The starting design is a 78-residue helical minibinder, modelled against a class I SAM-dependent methyltransferase from Bacillales, or possibly one domain of that protein.

Target sequence: MGIRSKVKDFIDIQYKLPKGLIGAYIGEKMVAQHKPETLWTIELLDIQPGEKVLELGCGSGYAMKLILEINKEIEVVGVDLSPVMIRSAAIRNKKTVQKEKAKLRLGNVKSLDFKDKQYEKLYSIHTLYFWEDLSATVKEIFRVLKPGGACVLTFSNGKDNEEWDEINRMIEHQLMPLMKETEFAGTELLKGPNSRGFHTAAVTGKKKL

Starting design: MKEKLEKFFDKYQISEEARKAIYAFFDAIKEDIEEYGLDDLLTALEIAIAAVLAEKGSPLSEEQWTKDLDDLIEELKS

This is the structural model for those sequences.
Amino acid sequence: MGIRSKVKDFIDIQYKLPKGLIGAYIGEKMVAQHKPETLWTIELLDIQPGEKVLELGCGSGYAMKLILEINKEIEVVGVDLSPVMIRSAAIRNKKTVQKEKAKLRLGNVKSLDFKDKQYEKLYSIHTLYFWEDLSATVKEIFRVLKPGGACVLTFSNGKDNEEWDEINRMIEHQLMPLMKETEFAGTELLKGPNSRGFHTAAVTGKKKL
Amino acid sequence: MKEKLEKFFDKYQISEEARKAIYAFFDAIKEDIEEYGLDDLLTALEIAIAAVLAEKGSPLSEEQWTKDLDDLIEELKS
């Protein structure tokens, strides 16, 4: 009985049992693979004590857990469209949720249910590929950031010897121009660590004082 | 571990099919994610059980099963 047979057994169970369990499995698999670029994203954010941080597309809450382990005096709010992911993130971060240092919100990144100028820092990791309305999302990121706030949008754009030209074109010809048009200052594209053969990168931007 | 899990499953009337799925989930995570230690595996297990309870419903309130599940996971760490 090989790996192929165990995967088939899990798929067969899916058709008979809760969809939430399949989502939980996918969430655990995705999160565990991303530690190098997650640590790098946290480094780029340059978090200061007392800051309020927003994660777009928090998934199962791995990055939230890691940032709160490193930074003891902050608040992190995570947003995800998936109720299964929000529950998973709340469980993974239950101690910090109980202390009100982690907060989870069900929501869509293109229309965030937050007031203007709430967050010093904002980040996303491996989510921008799925943003339905890039312009709306960039405007929402800018809106919810405080003056002087910063964002880091981390993604993969290749693996081993392969570059993903479609991703690179979207970053360079859509995302970064939209950020400049929305008046982010200091917009940069940075090359990140290799992560299990994946090329990682981030776009950063600041909201002027 | 299994004896404590089965007591919890009995209390919350989790079907034999759902129990099998939870165990298969746990085994798959353990095999697929080698860097997971005991705490990570127990977190994944808690997530799986919570997903089943939330979707299928429970004879007790969400407040109650959340507390009981937390207690179970802490007990499994000891």
């Amino acid at each position: 009985m090989g790996i192929r047979s165990k995967v088939k057994d899990f798929i067969d169970i899916q058709y008979k049992l809760p969809k939430g369990l399949i989502g939980a499995y996918i969430g655990e698999k995705m999160v565990a693979q991303h530690k190098p670029e997650t640590l790098w994203t946290i480094e780029l954010l340059d978090i200061q004590p007392g800051e309020k941080v927003l994660e777009l597309g928090c998934g199962s809450g791995y990055a939230m857990k890691l940032i709160l382990e490193i930074n003891k005096e902050i608040e992190v709010v995570g947003v995800d469209l998936s109720p299964v992911m929000i529950r998973s993130a709340a469980i993974r971060n239950k101690k910090t949720v109980q202390k009100e240092k982690a907060k989870l919100r069900l929501g869509n990144v293109k229309s965030l249910d937050f007031k203007d100028k709430q967050y010093e820092k904002l980040y996303s990791i491996h989510t921008l590929y799925f943003w339905e309305d890039l312009s709306a999302t960039v405007k929402e990121i800018f809106r919810v950031l405080k003056p002087g706030g910063a964002c880091v949008l981390t993604f993969s754009n290749g693996k081993d010897n392969e570059e993903w030209d479609e991703i690179n074109r979207m970053i360079e010809h859509q995302l970064m121009p939209l950020m400049k048009e929305t008046e982010f200052a200091g917009t940069e594209l940075l090359k990140g660590p290799n992560s299990r053969g994946f090329h990682t990168a981030a776009v950063t931007g600041k909201k002027k004082l | 571990m299994k004896e404590k899990l089965e007591k919890f499953f009995d209390k919350y009337q989790i079907s034999e099919e759902a129990r099998k799925a939870i165990y298969a989930f746990f085994d798959a995570i353990k095999e697929d994610i080698e860097e997971y230690g005991l705490d990570d595996l127990l977190t994944a297990l808690e997530i799986a059980i919570a997903a089943v309870l939330a979707e299928k419903g429970s004879p007790l309130s969400e407040e109650q099963w959340t507390k009981d599940l937390d207690d179970l996971i802490e007990e499994l760490k000891s």

The binder docks mainly through its second and third helices. From helix 2, Phe25 and Ile29 cover a helical patch of the target that includes Leu21, Ala24, Tyr25 and Glu28. From helix 3, Thr43, Glu46 and Ile47 meet the target's Ser88, Ile91 and Arg92, while Glu55 and Lys56 reach its Pro18. Several acidic binder residues pair with target lysines.

Every structure and outcome here comes from a computer prediction, with no assay behind it. Each mutant is made from the running best and compared with it, and substitutions always refer to the binder.

## Mutant 1: glutamate 62 to lysine

This substitution makes the design far less likely to bind, by the model, which can no longer place it with confidence. Glu62, in helix 4, has no steady target contact, so lost contacts cannot explain the result. One possibility is that added positive charge suits this lysine- and arginine-rich surface poorly. The starting design remains the running best.

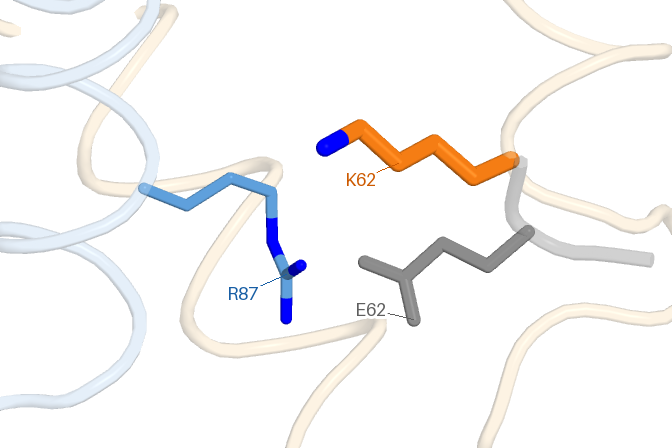
Glutamate 62 to lysine near target Arg87, with the mutant laid onto the earlier pose, the old side chain gray, the new one orange and the target blue. Dashes in these pictures mark polar contacts in a single prediction; the text follows the consensus of the predictions, so the two can differ.

## Mutant 2: glutamate 35 to aspartate

Predicted binding is essentially unchanged. Glu35, in a binder loop, forms a salt bridge with target Arg196, whereas the shorter aspartate makes no lasting contact. That bridge appears to contribute little, and Glu35 stays.

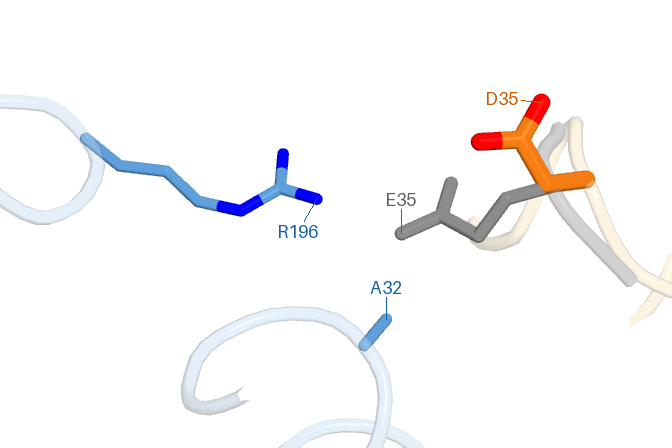
Glutamate 35 to aspartate, with target Ala32 and Arg196.

## Mutant 3: aspartate 32 to glutamate, alanine 44 to serine

The calculation favors this pair. In helix 2, Glu32 keeps the hydrogen bond to target Tyr25 and packs against target Lys29, where aspartate made a salt bridge. In helix 3, Ser44 offers a hydrogen bond to target Glu28, which alanine only rested against.

Binder Phe25 and Ala28 also gain packing, while Glu31 loses its bridge to target Lys6 and Tyr36 its hydrogen bond to target Glu28. Neither substitution can be credited alone, and both enter the running best.

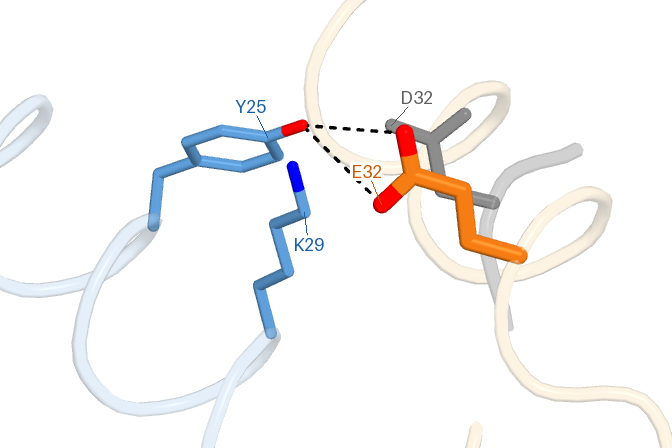
Aspartate 32 to glutamate, with target Tyr25 and Lys29.

## Mutant 4: aspartate 70 to glutamate

The model finds this mutant about as likely to bind as the running best. Either acid, projecting from helix 4, packs against target Lys94 and forms a salt bridge with it, so length seems unimportant here. Binder Glu31 regains its bridge to target Lys6 without evident benefit. Asp70 is retained.

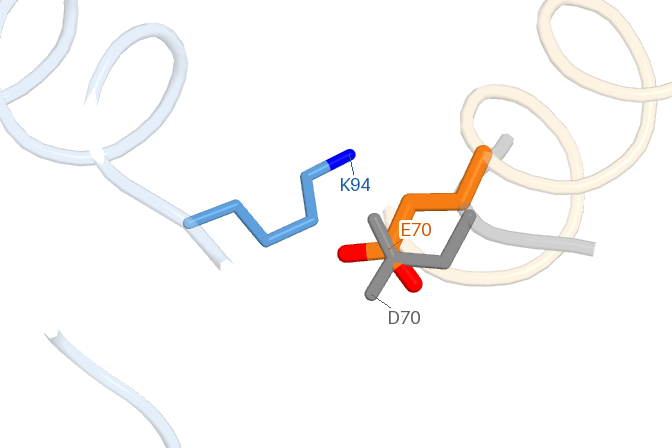
Aspartate 70 to glutamate, with target Lys94.

## Mutant 5: isoleucine 33 to methionine

This mutant is expected to be a stronger binder. From its loop, Ile33 touches only target Ala32, while methionine reaches Lys29 as well. A longer, flexible side chain can lie along the hydrocarbon stem of a lysine, which may account for the gain. Met33 is carried forward.

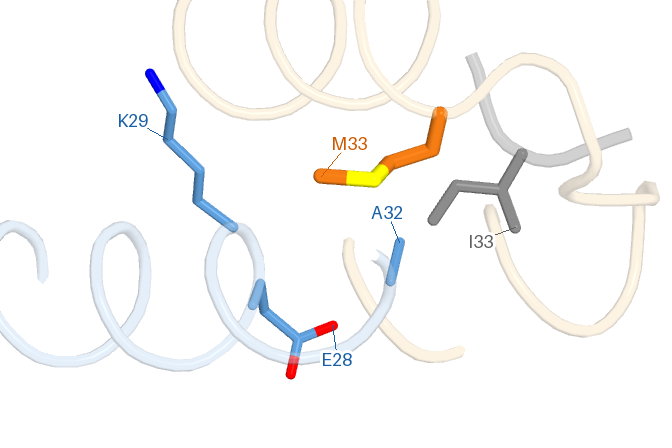
Isoleucine 33 to methionine, with target Glu28, Lys29 and Ala32.

## Mutant 6: lysine 56 to valine

Valine here is disfavored by the calculation. Lys56, in helix 3, lies against target Pro18, and valine only grazes that ring. Although more hydrophobic, it probably lacks the necessary reach. Lys56 stays.

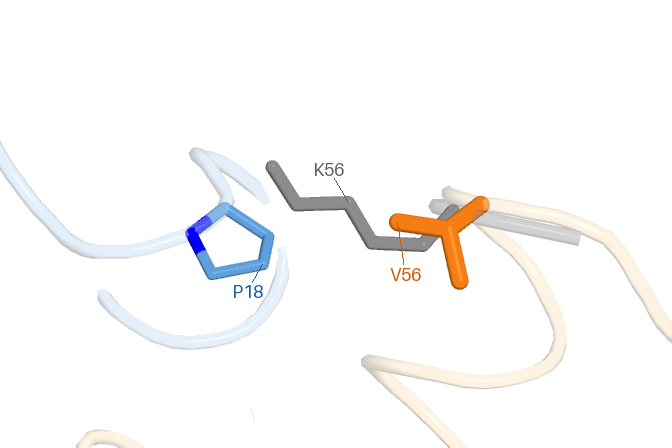
Lysine 56 to valine, with target Pro18.

## Mutant 7: serine 44 to aspartate

A much weaker binder is expected, and no reliable pose emerges. Ser44 hydrogen-bonds to target Glu28. Aspartate would replace that hydroxyl with a negative charge beside another negative charge, so repulsion is a likely cause. The running best keeps Ser44.

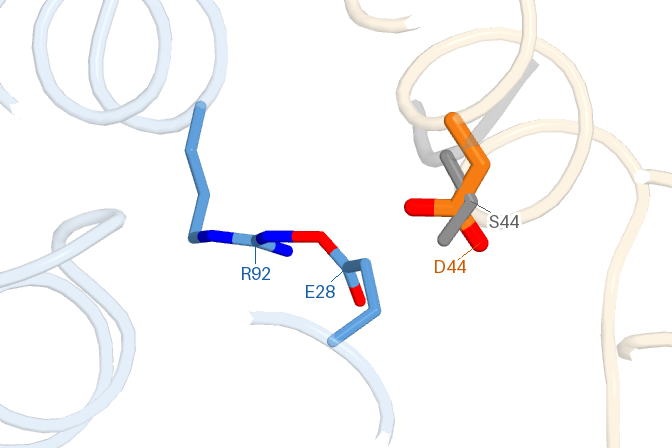
Serine 44 to aspartate, with target Glu28 and Arg92.

## Mutant 8: glutamate 46 to methionine

By the model, this mutant is less likely to bind. Glu46, in helix 3, has two roles: it packs on target Ile91 and pairs its charge with target Lys94. Methionine preserves only the packing, which suggests that the charge matters.

Farther away, binder Ile29 gains contact with target Lys29, but Met33 loses it, and Glu32 loses its hydrogen bond to target Tyr25. The substitution is dropped.

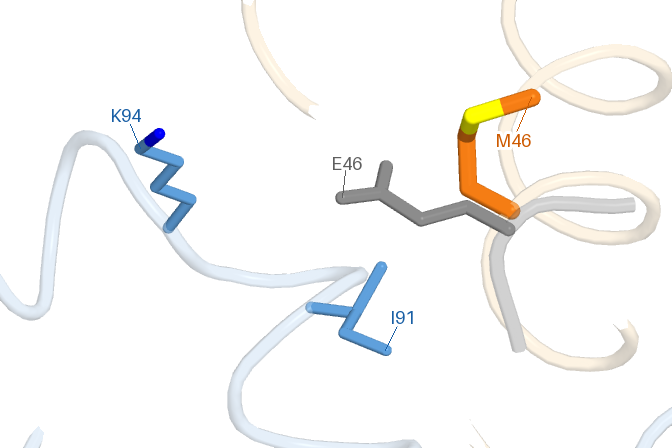
Glutamate 46 to methionine, with target Ile91 and Lys94.

## Mutant 9: phenylalanine 25 to leucine

The calculation disfavors this substitution. The Phe25 ring, in helix 2, spans target Leu21, Ala24, Tyr25 and Glu28, but leucine holds only Tyr25. Binder Ile29 and Glu32 also lose their interactions with that tyrosine, although Val52 picks up target Leu21. A smaller hydrophobic group seems unable to fill the space, and Phe25 is kept.

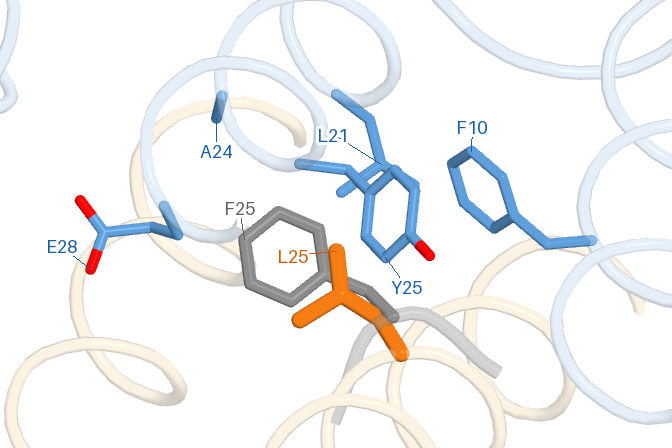
Phenylalanine 25 to leucine, with target Phe10, Leu21, Ala24, Tyr25 and Glu28.

## Mutant 10: isoleucine 47 to tryptophan

With tryptophan, the design is far less likely to bind, by the model, and its placement becomes uncertain. Ile47, in helix 3, fits among target Glu28, Ser88 and Ile91. The bulky indole ring probably cannot enter this space without pushing the proteins apart. Ile47 remains.

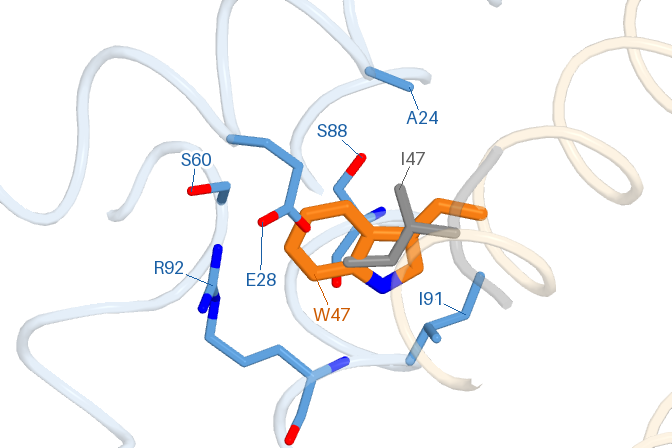
Isoleucine 47 to tryptophan, with target Ala24, Glu28, Ser60, Ser88, Ile91 and Arg92.

## Mutant 11: glutamate 46 to valine

This mutant is expected to bind more weakly. Valine cannot form the salt bridge to target Lys94 and scarcely reaches target Ile91, so it fills neither of glutamate's roles. Binder Tyr36 gains target Lys35, while Glu32 and Met33 lose the same contacts as in mutant 8. Glu46 stays.

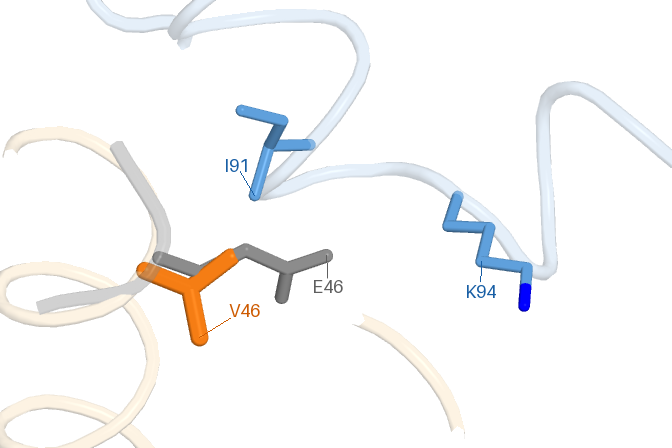
Glutamate 46 to valine, with target Ile91 and Lys94.

## Mutant 12: aspartate 40 to glutamate, glutamate 46 to leucine

Together, these substitutions are disfavored by the calculation. In helix 3, Glu40 keeps the bridge to target Lys65, packs against it and adds a bridge to target Arg92. Leu46, however, gives up target Lys94 and makes only marginal contact with Ile91. Binder Tyr36 gains a hydrogen bond to the target backbone, and the Glu32 and Met33 losses recur.

The earlier results at position 46 make leucine the likelier cause, but Glu40 is not tested alone. Neither is kept.

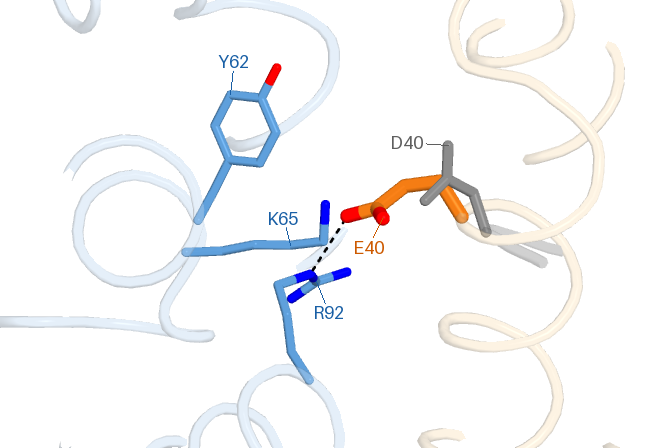
Aspartate 40 to glutamate, with target Tyr62, Lys65 and Arg92.

## Mutant 13: alanine 51 to threonine

The model rates this mutant as more likely to bind. Ala51, in helix 3, only brushes target Gly20, Leu21, Ala24 and Arg87, whereas threonine packs against Gly20 and Leu21. Glycine has no side chain and leaves room at a helix surface, which the modestly larger threonine appears to fill. Thr51 joins the running best.

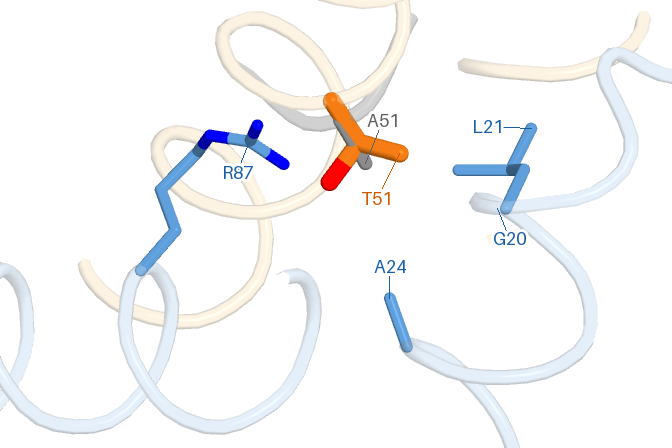
Alanine 51 to threonine, with target Gly20, Leu21, Ala24 and Arg87.

## Mutant 14: alanine 28 to glutamate, isoleucine 47 to valine

The double mutant is expected to be a much weaker binder. Binder Ala28, in helix 2, packs against target Val7 and Tyr25, and glutamate retains only the tyrosine. Val47 still meets target Ser88 and Ile91 but no longer reaches the target's Glu28. A charge in a nonpolar spot, a gap left by valine, or both could be responsible. Both substitutions are discarded.

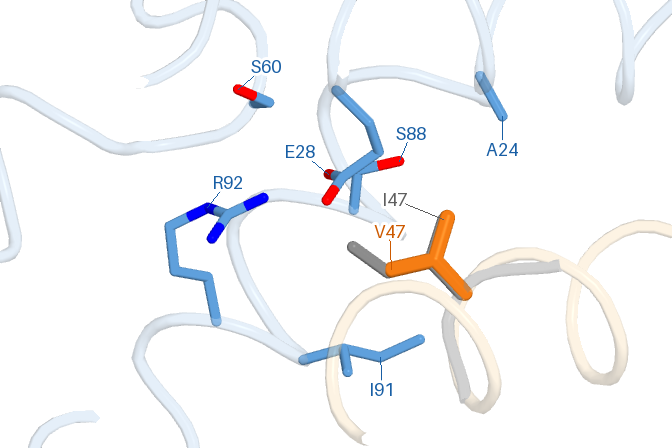
Isoleucine 47 to valine, with target Ala24, Glu28, Ser60, Ser88, Ile91 and Arg92.

## Mutant 15: isoleucine 29 to methionine

The calculation has no clear preference here. Methionine keeps this helix 2 position's contacts with target Tyr25 and Glu28 and adds Lys29. Binder Met33 leaves that lysine and picks up target Val31, Tyr36 gains contacts, and Glu32 loses its hydrogen bond to target Tyr25. The gains and losses may simply cancel, and Ile29 is retained.

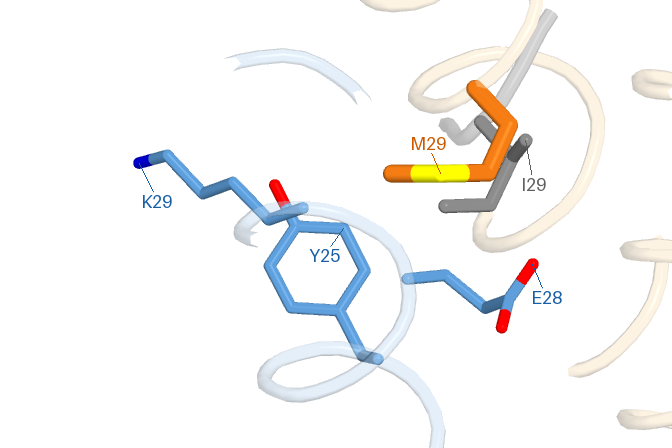
Isoleucine 29 to methionine, with target Tyr25, Glu28 and Lys29.

## Mutant 16: phenylalanine 25 to aspartate

This substitution is strongly disfavored by the calculation. In the running best, Phe25 touches target Phe10, Leu21, Ala24, Tyr25 and Glu28, but aspartate keeps only Tyr25. The binder shifts, and although Glu32 and Tyr36 find new contacts, Glu32 leaves target Lys29, Ser44 loses its hydrogen bond and Thr51 leaves target Leu21. As with leucine, the ring's coverage is lost, and a charge in this largely nonpolar patch probably adds to the cost. Phe25 stays.

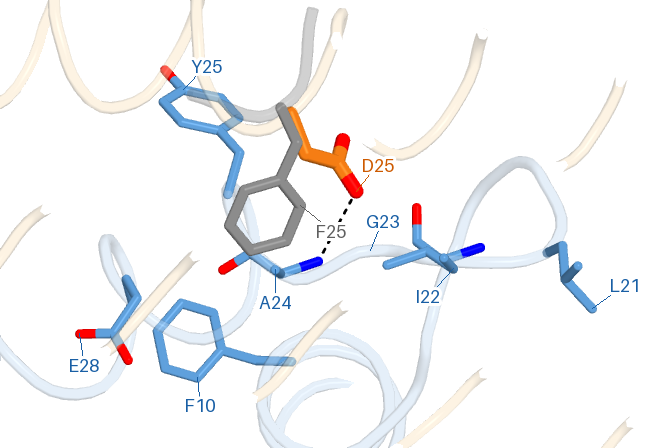
Phenylalanine 25 to aspartate, with target Phe10, Leu21, Ile22, Gly23, Ala24, Tyr25 and Glu28.

## The final design

The best design overall is mutant 13, which carries Glu32, Met33, Ser44 and Thr51. Its interface is modelled with confidence, and it is expected to be a much stronger binder than the starting design.

Final sequence: MKEKLEKFFDKYQISEEARKAIYAFFDAIKEEMEEYGLDDLLTSLEIAIATVLAEKGSPLSEEQWTKDLDDLIEELKS

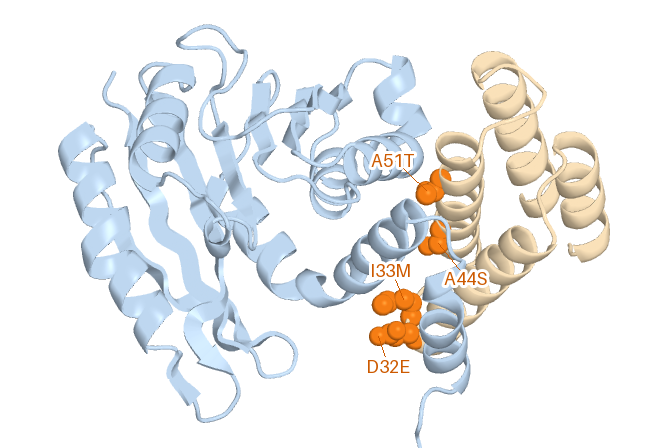
The whole final complex, with the target pale blue, the binder pale orange and the side chains that differ from the start as orange spheres.

## What this target wants from a binder

The predictions favor a closely fitted core. Binder position 25 does best with a broad aromatic ring over target Leu21, Ala24 and Tyr25, and position 47 with isoleucine against target Ser88 and Ile91. Threonine at 51 fills the space by target Gly20. Long side chains suit the edges, with methionine at 33 along target Lys29 and lysine at 56 against target Pro18.

Among polar residues, the model favors glutamate at 46 for target Lys94 and, as a pair, glutamate at 32 for target Tyr25 and serine at 44 for target Glu28. Positions 35 and 70 accept either acid, and position 29 accepts isoleucine or methionine.

The predictions argue against a smaller or charged residue at 25, an acid at 44, tryptophan at 47, uncharged hydrophobic residues at 46, valine at 56, and glutamate at 28 combined with valine at 47. They also disfavor lysine at 62, even though the original glutamate has no steady contact with the target.